The target is asparagine synthetase B from Flammeovirgaceae, and the chain used here may be only one domain of it. The binder is a nanobody, a single antibody domain of 118 residues that reaches its target mainly through three loops, CDR1, CDR2 and CDR3. Both chains are numbered sequentially.

Target sequence: MKNMMIKYIHSLILLISFFCLQLNAQELEHKPRKSETGLATYTMGDGTYVKVTYGRPKMKSDFDTKFGVSVPWRKLWRFGDDDATEITVTEKVTLAGQPLEAGTYSLYAIPDTAEWTLIVNKAVGQWGTFKYDQSKDVFRVKLPSLNSFKIFKKFSIFLQEDPEGCNLVAIWQRVSIVAPIRKEEESE

Starting nanobody: QVQLVESGGGLVQPGGSLRLSCAASGFKFYLFDMNWYRQVPGQGLEWVTSIDIVDIGDYADSVKGRFTVSRDNPKSTVSLQMNSLKPEDTGVYYCMAGQLTPGTIEHWGQGTQVTVSS

Predicted starting complex, target first:
């Protein structure tokens, strides 16, 4: 009686442990992430919702130059780390003056010293730039490269409040770009 | 036309408080770091505080813990709350909008007088 109950308890513990291991293995079906996941959200006054999900690479020290080194100038960059950066908008907006229909899109960038190219692409669920398909670009827009007086060690995306919508601010090291997000006027 | 207009200066006793405001127009305010400088009598122009485009402030050692900078992008304003004022805080306070890359752009206000005296 007592020995049989102990055997059942040990068997139950093994089954629970096996079940937990199987759950963990199933949840890790893609590569382990190297960077923290970032999330930025903003709801406009009319209820229009904007969401950005992205990976947050970081500098190892203040002397860890990324742009022009591990992130080459004038080359396609995943605009983050790990999975491609994605933006979701729930209504039609403009992004940096370009029309953007409601939906989810990947964001890529081509960094350069004076200005960046921000790329909006229809393909989602991408990892890095491996399967980047330029034919699915919705648009490309050039944005001035701005300098910060502070070093931002982690790549960060903010959705900053504005009277006419919000501003997507991407900043890493001393470099930032700003892409205004505005509600497109239906009529004047 | 670019404009920066400071307000809120005045005469205050030591230990008092003032709130300065700077109203901006004629440029894309959200692209600029905002700065406060002061001209102290008998000294050169002195940096007081800055607030960047993502609302992170930085302060001169002489004002840390007493001064607070803030910005309001919808209203295109930057504010400076000055507490525990000292006679050495006396001066003309200037608002400056800066954009340093790819080239230096600086827009300056006309200044507002702050006098801390008994």
């Amino acid at each position: 009686m007592k020995n049989m109950m102990i055997k059942y308890i040990h068997s139950l513990i093994l089954l629970i442990s096996f079940f937990c291991l199987q759950l963990n293995a199933q949840e890790l079906e893609h590569k382990p992430r190297k960077s923290e996941t970032g999330l930025a959200t903003y709801t406009m006054g009319d209820g229009t919702y904007v969401k950005v999900t992205y990976g947050r690479p970081k500098m190892k020290s203040d002397f860890d130059t990324k742009f022009g080194v591990s992130v080459p100038w004038r080359k396609l960059w995943r605009f983050g780390d790990d999975d491609a950066t994605e933006i979701t908008v729930t209504e039609k907006v403009t992004l940096a003056g370009q029309p953007l229909e409601a939906g989810t899109y990947s964001l890529y960038a081509i960094p350069d010293t004076a200005e960046w190219t921000l790329i909006v692409n229809k393909a989602v669920g991408q990892w890095g730039t491996f399967k980047y398909d330029q034919s699915k670009d919705v648009f490309r827009v050039k944005l001035p490269s701005l300098n910060s007086f502070k070093i931002f060690k982690k790549f960060s995306i903010f959705l900053q409040e504005d009277p006419e919508g919000c501003n997507l601010v991407a900043i890493w090291q001393r470099v930032s770009i700003v892409a205004p997000i505005r509600k497109e006027e239906e009529s004047e | 036309q670019v404009q920066l207009v400071e307000s809120g200066g005045g005469l205050v006793q030591p230990g008092g408080s003032l709130r300065l405001s700077c109203a901006a127009s004629g440029f894309k305010f959200y692209l600029f770091d905002m700065n406060w400088y002061r001209q102290v009598p008998g000294q050169g122009l002195e940096w007081v505080t800055s607030i960047d485009i993502v609302d992170i402030g930085d302060y001169a050692d002489s004002v840390k813990g007493r001064f607070t900078v803030s910005r309001d992008n919808p209203k295109s304003t930057v504010s400076l709350q000055m507490n525990s004022l000292k006679p050495e805080d006396t001066g003309v306070y200037y608002c400056m909008a800066g954009q340093l890359t790819p080239g230096t752009i600086e827009h300056w206000g006309q200044g507002t007088q702050v006098t801390v005296s008994s």

The target's site combines a loop, S145 to F152, with neighbouring strands that include F158, Q160, V169, V178 and P180. Much of it is greasy, with F149 and F152 in the loop, but K150 adds a positive charge and N147 and Q160 offer hydrogen-bonding groups. All structures and binding effects on this page come from computation; nothing has been measured. The starting nanobody is the first template, and the model can't place it on the target with confidence.

The first mutant carries Y to N at position 30 and L to Y at position 31, both in CDR1, plus T to S at position 101 in CDR3. Scored in the model, the triple mutant is predicted to be detrimental, and the template stays. Neither version has a trustworthy placement, so no contact explains the drop or separates the three mutations.

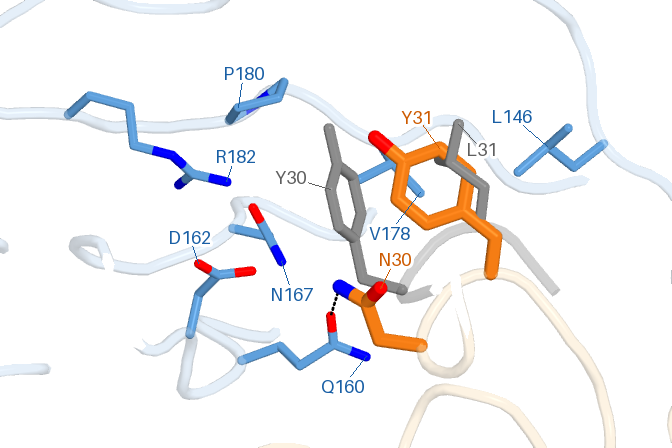
Y to N at position 30 and L to Y at position 31, with target residues L146, N167, V178 and P180. Dashes in these pictures mark polar contacts in a single prediction; the text follows the consensus of the predictions, so the two can differ.

Next is T to Q at position 101 in CDR3, which swaps a small side chain for a longer polar one. Benchmarked against the template, the mutant is predicted to rank about equally for binding, and it isn't carried forward. There is still no reliable placement, so the contacts can't say why the extra length makes no difference.

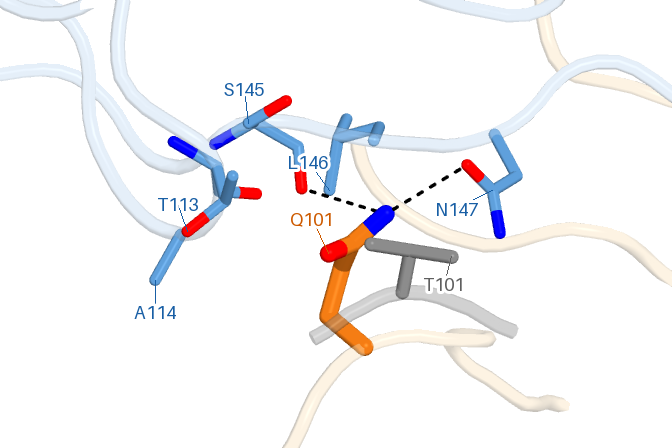
T to Q at position 101, with target residues A114, S145, L146 and N147.

The third mutant has I to Q at position 56 in CDR2. Scored against the template, its predicted binding is judged better, and it becomes the new template. Q56 now has a modelled contact with the target's F152. The old I56 has no dependable contacts to compare, but glutamine's polar end may suit a partly exposed spot better than a purely greasy side chain.

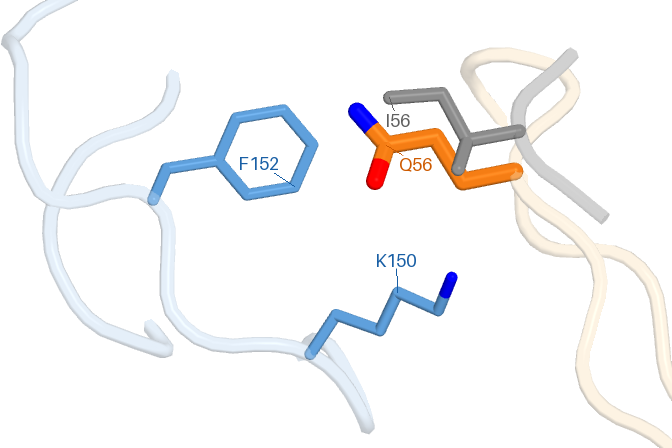
I to Q at position 56, with target residues K150 and F152.

At position 101 in CDR3, T to G removes the side chain altogether. Checked in silico, this looks like a binder upgrade, and G101 joins the template. T101 rests against the target's L146, while G101 only grazes S145. The gain therefore doesn't come from added contact; glycine may simply relieve crowding or let the loop settle.

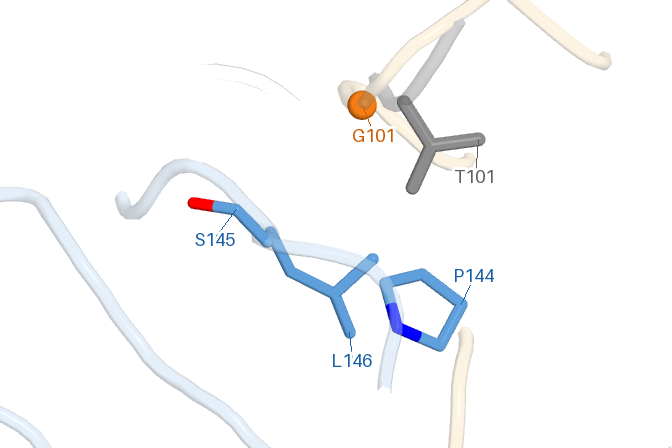
T to G at position 101, with target residues P144, S145 and L146.

The next mutant has L to N at position 100 in CDR3. Assuming the binder acquires it, the complex is predicted to be less stable, so L100 stays. The backbone-to-backbone hydrogen bond with the target's N147 survives the change, but Q56, elsewhere on the binder, loses its contact with K150. That loss may contribute to the drop.

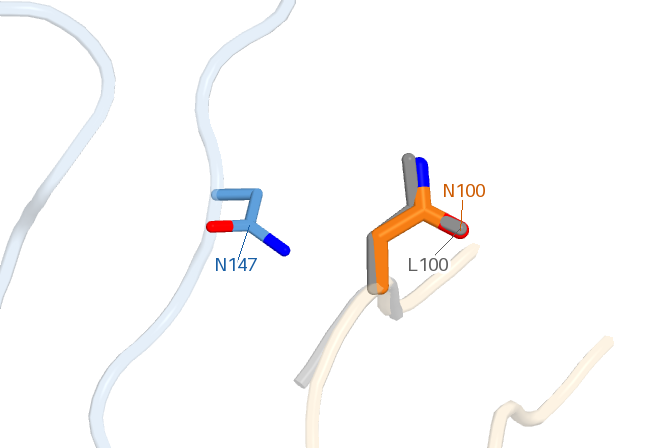
L to N at position 100, with target residue N147.

Position 53 in CDR2 then goes from I to L. Given this mutation, the model expects binding to be about unaltered, and I53 stays. The residue's backbone keeps its hydrogen bond to Q160, while the side chain's contact with V169 disappears. Both side chains are greasy and alike in size, which may be why the swap costs so little.

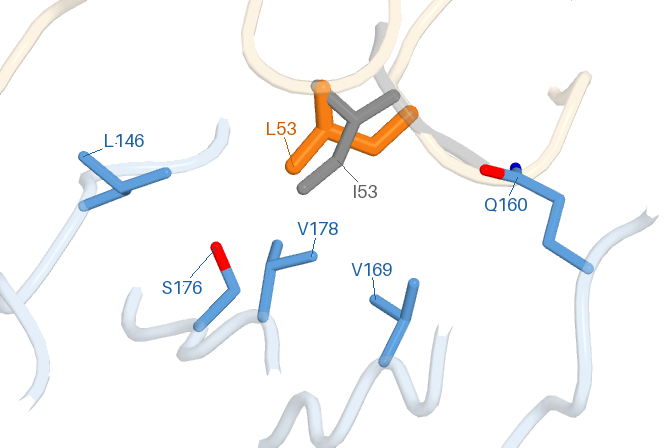
I to L at position 53, with target residues L146, Q160, V169 and V178.

A triple mutant follows: S to D at position 50 and Q to I at position 56, both in CDR2, and G to Y at position 101 in CDR3. Scored in the model, it is predicted to be strongly detrimental, and the template is kept. S50 had rested on F149, Q56 on K150 and F152, and G101 lightly on S145; the mutant has no reliable placement at all. Two of the changes undo or crowd positions altered earlier, but the three can't be told apart.

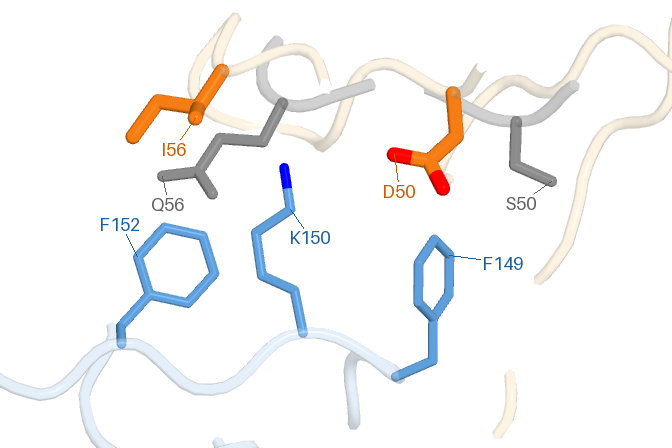
Q to I at position 56 and S to D at position 50, with target residues F149, K150 and F152.

Position 99 in CDR3 changes from Q to Y. Benchmarked against the template, the mutant is predicted to rank lower for binding, and Q99 remains. Q99 sits against L146, whereas Y99 makes only a marginal contact with P144. In this version of the loop, the larger ring apparently doesn't find a good place on the greasy patch.

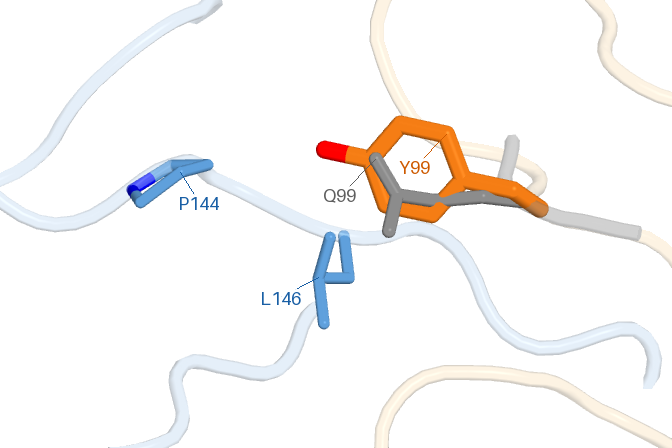
Q to Y at position 99, with target residues P144 and L146.

In CDR1, L to V at position 31 trims a greasy side chain slightly. Scored against the template, its predicted binding is judged about equivalent, and L31 stays. L31 touches V178; V31 keeps that contact and adds L146. Either nonpolar side chain seems to satisfy this spot.

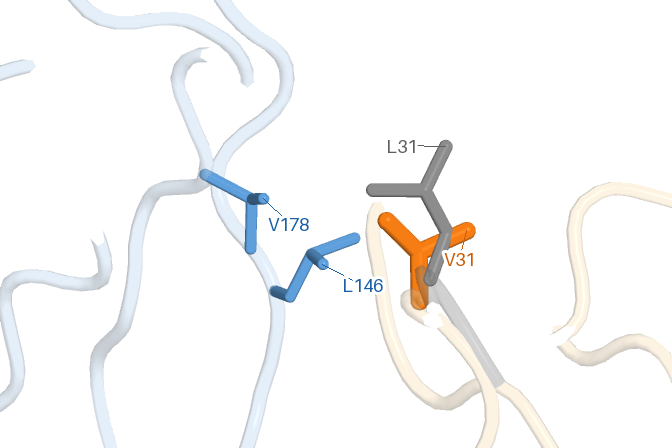
L to V at position 31, with target residues L146 and V178.

D to N at position 52 in CDR2 removes a negative charge while hardly changing the size. Checked in silico, it looks like a wash, and D52 stays. Both residues rest on F149, a neutral ring, so the charge probably matters little here.

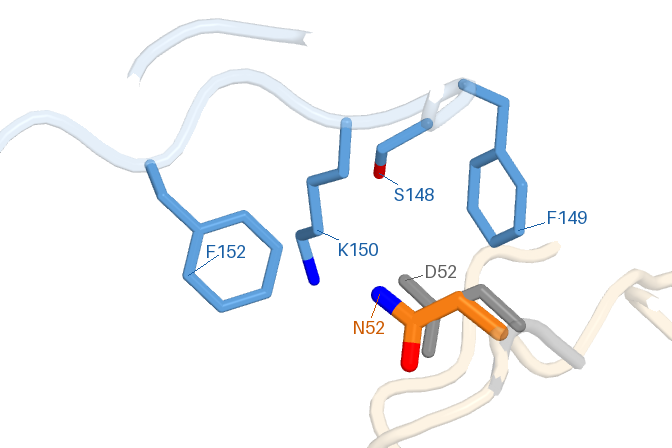
D to N at position 52, with target residues S148, F149, K150 and F152.

The same position then goes from D to W, a far larger change. Assuming the binder acquires it, the complex is predicted to be about as stable as before, and D52 again remains. W52 keeps F149 and adds K150 and F152, while D58 gains a salt bridge with K150 and D33 a hydrogen bond to S148. Against that, Y30 loses P180, and D33 and S50 lose F149. The gains and losses may cancel.

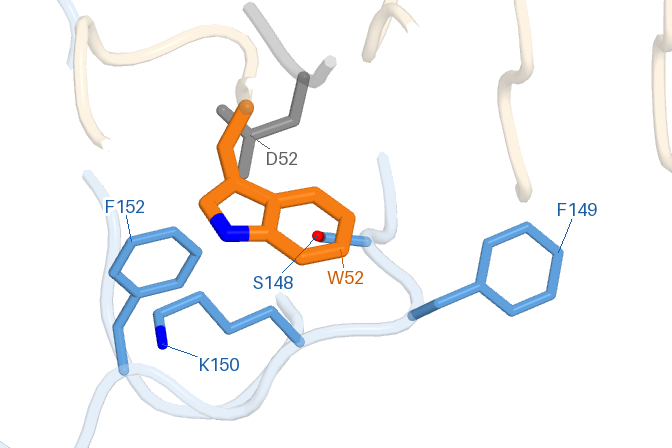
D to W at position 52, with target residues S148, F149, K150 and F152.

Another triple mutant combines D to E at position 33 in CDR1 with G to R at position 98 and Q to Y at position 99, both in CDR3. Given these mutations, the model expects binding to be greatly improved, and all three enter the template. E33 keeps the contact with F149, R98 has no steady contact with the target, and Y99 now rests properly on L146. L100 also gains a backbone hydrogen bond to N147 and packing against it. Y99 alone was predicted to hurt, so its new partners probably matter, but which one helps isn't resolved.

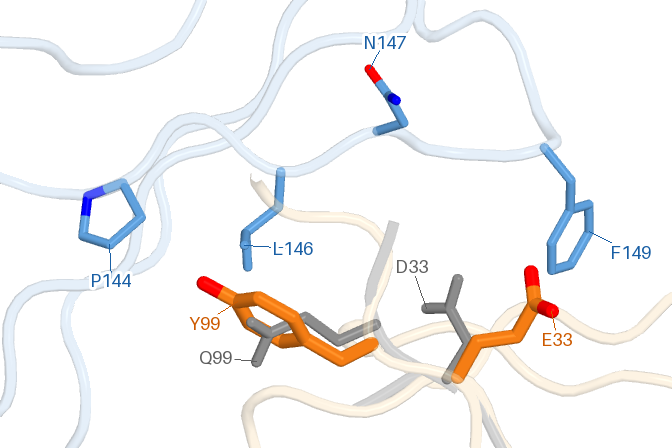
D to E at position 33 and Q to Y at position 99, with target residues P144, L146, N147 and F149.

Position 99 is next changed alone, from Y to N. Scored in the model, the mutant is predicted to be strongly detrimental, and Y99 stays. The firm contact with L146 shrinks to a glancing one, and Q56 loses K150, although I53 regains V169. A small polar side chain probably can't replace the broad ring against leucine.

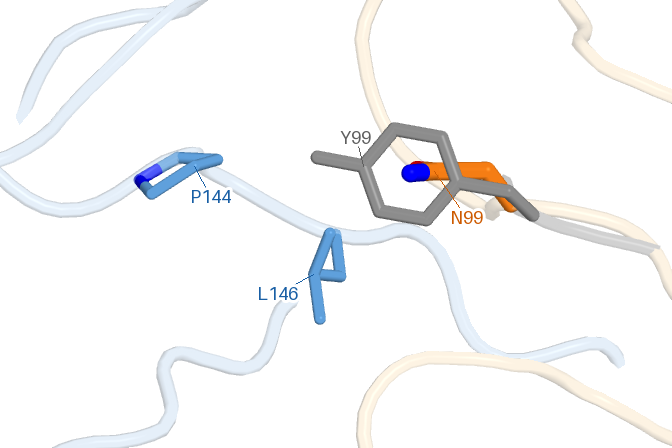
Y to N at position 99, with target residues P144 and L146.

The next mutant joins I to V at position 51 in CDR2 with Y to F at position 99 and G to N at position 101 in CDR3. Benchmarked against the template, it is predicted to rank far lower for binding, and none of the three is kept. V51 grazes F149 just as I51 does, F99 holds L146 and adds P144, and N101 forms new hydrogen bonds with S145 and N147. However, L100 loses both its hydrogen bonds with N147, and P102 loses A114. The new side chain at 101 may disturb the loop's backbone, though the mutations aren't separated.

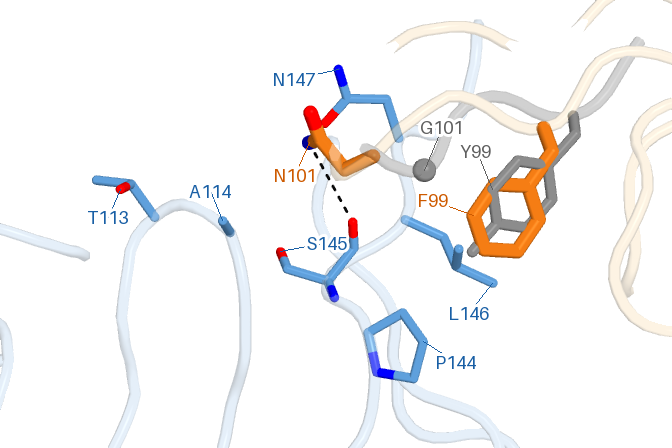
G to N at position 101 and Y to F at position 99, with target residues A114, S145, L146 and N147.

Then come Y to F at position 30 in CDR1, Q to D at position 56 in CDR2 and L to F at position 100 in CDR3. Scored against the template, the predicted binding of this mutant is judged worse, and the template holds. F30 keeps Y30's contacts with N167, V178 and P180. D56 gains a salt bridge with K150 but gives up F152, and F100 loses one of the two hydrogen bonds with N147. The new charge pair evidently doesn't make up for the rest, but no single mutation can be blamed.

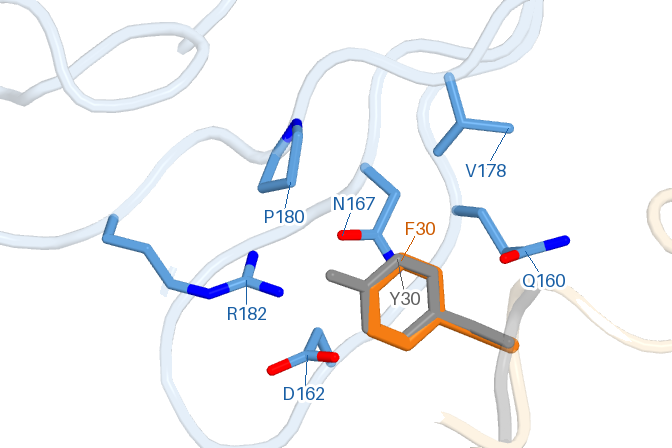
Y to F at position 30, with target residues N167, V178 and P180.

L to N at position 100 now returns, on a template that has E33, R98 and Y99. Checked in silico, it looks like a binder upgrade this time, and N100 enters the template. It keeps the backbone-to-backbone hydrogen bond and the packing on N147 but loses the second hydrogen bond, while I53 regains V169. The same mutation was predicted to hurt earlier, so its effect seems to depend on the surrounding residues; the contacts don't show how.

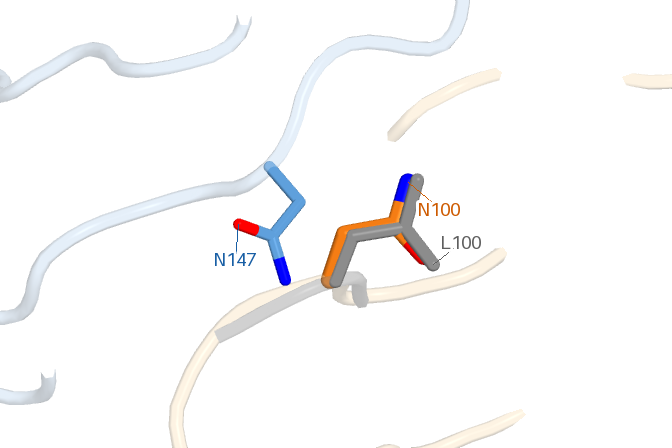
L to N at position 100, with target residue N147.

At position 53 in CDR2, I to N puts a polar side chain in a greasy spot. Assuming the binder acquires it, the complex is predicted to be far less stable, and I53 stays. N53 keeps the backbone hydrogen bond to Q160 and gains one to S176, and D52 picks up hydrogen bonds to S148 and F149. Yet the contact of I53 with V169 goes, as do those of L31 with V178, V54 with V169 and Y99 with L146. The lost greasy packing probably outweighs the new polar contacts.

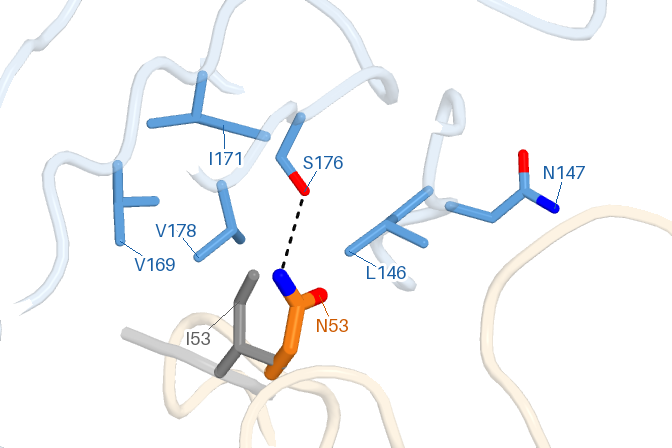
I to N at position 53, with target residues L146, V169, S176 and V178.

The last mutant has Y to I at position 30 in CDR1, G to H at position 57 in CDR2 and Y to S at position 99 in CDR3. Given these mutations, the model expects binding to be greatly diminished, and the template stands. Y30 had covered N167, V178 and P180, and Y99 had rested on L146; the mutant has no dependable placement. Losing two aromatic side chains at once is a plausible cause, but G57H can't be excluded.

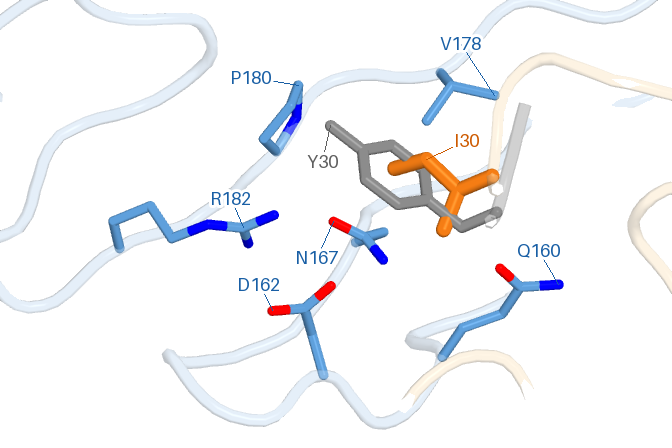
Y to I at position 30, with target residues N167, V178 and P180.

The best design overall is therefore the template reached with N100. It differs from the start by D33E, I56Q, G98R, Q99Y, L100N and T101G, is predicted to bind far better, and has a confidently modelled interface.

Final nanobody: QVQLVESGGGLVQPGGSLRLSCAASGFKFYLFEMNWYRQVPGQGLEWVTSIDIVDQGDYADSVKGRFTVSRDNPKSTVSLQMNSLKPEDTGVYYCMARYNGPGTIEHWGQGTQVTVSS

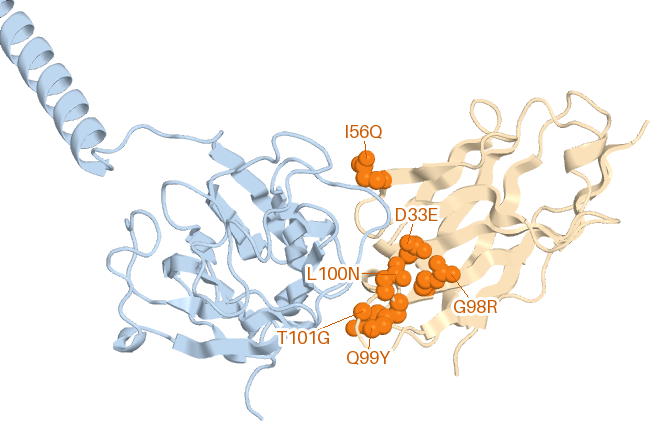
The whole final complex, with the target in pale blue, the binder in pale orange and the side chains that differ from the start as orange spheres.

Overall, the predictions favor a binder that covers the target's greasy patches and meets the loop at N147 with its own backbone. In CDR2, position 53 wants an aliphatic side chain facing V169: I and L score about alike, while N is heavily penalised. V54, never varied, packs on F152, F158 and V169. Position 56 favors Q, which reaches K150 and F152; I is predicted to be worse, and D appears only in a losing combination, despite its salt bridge. Position 52 is tolerant, with D, N and W about equal over F149.

In CDR1, position 31 accepts L or V against V178. Y30 covers N167, V178 and P180 and looks worth keeping, though it was only ever changed alongside other residues. In CDR3, position 99 favors Y over L146, but only once E33 and R98 are present, and the share of each is unknown. G suits position 101, where larger side chains bring no predicted gain. N at position 100 helps only in the later template, so it is best retested whenever its neighbours change. From the framework, N73 hydrogen-bonds to Q160 and P74 touches E161, and neither was varied.

What to avoid is polar replacement at 53 or 99 in the final setting, bulk at 101, and counting new hydrogen bonds or salt bridges as gains when greasy packing or the backbone's hold on N147 is lost in exchange.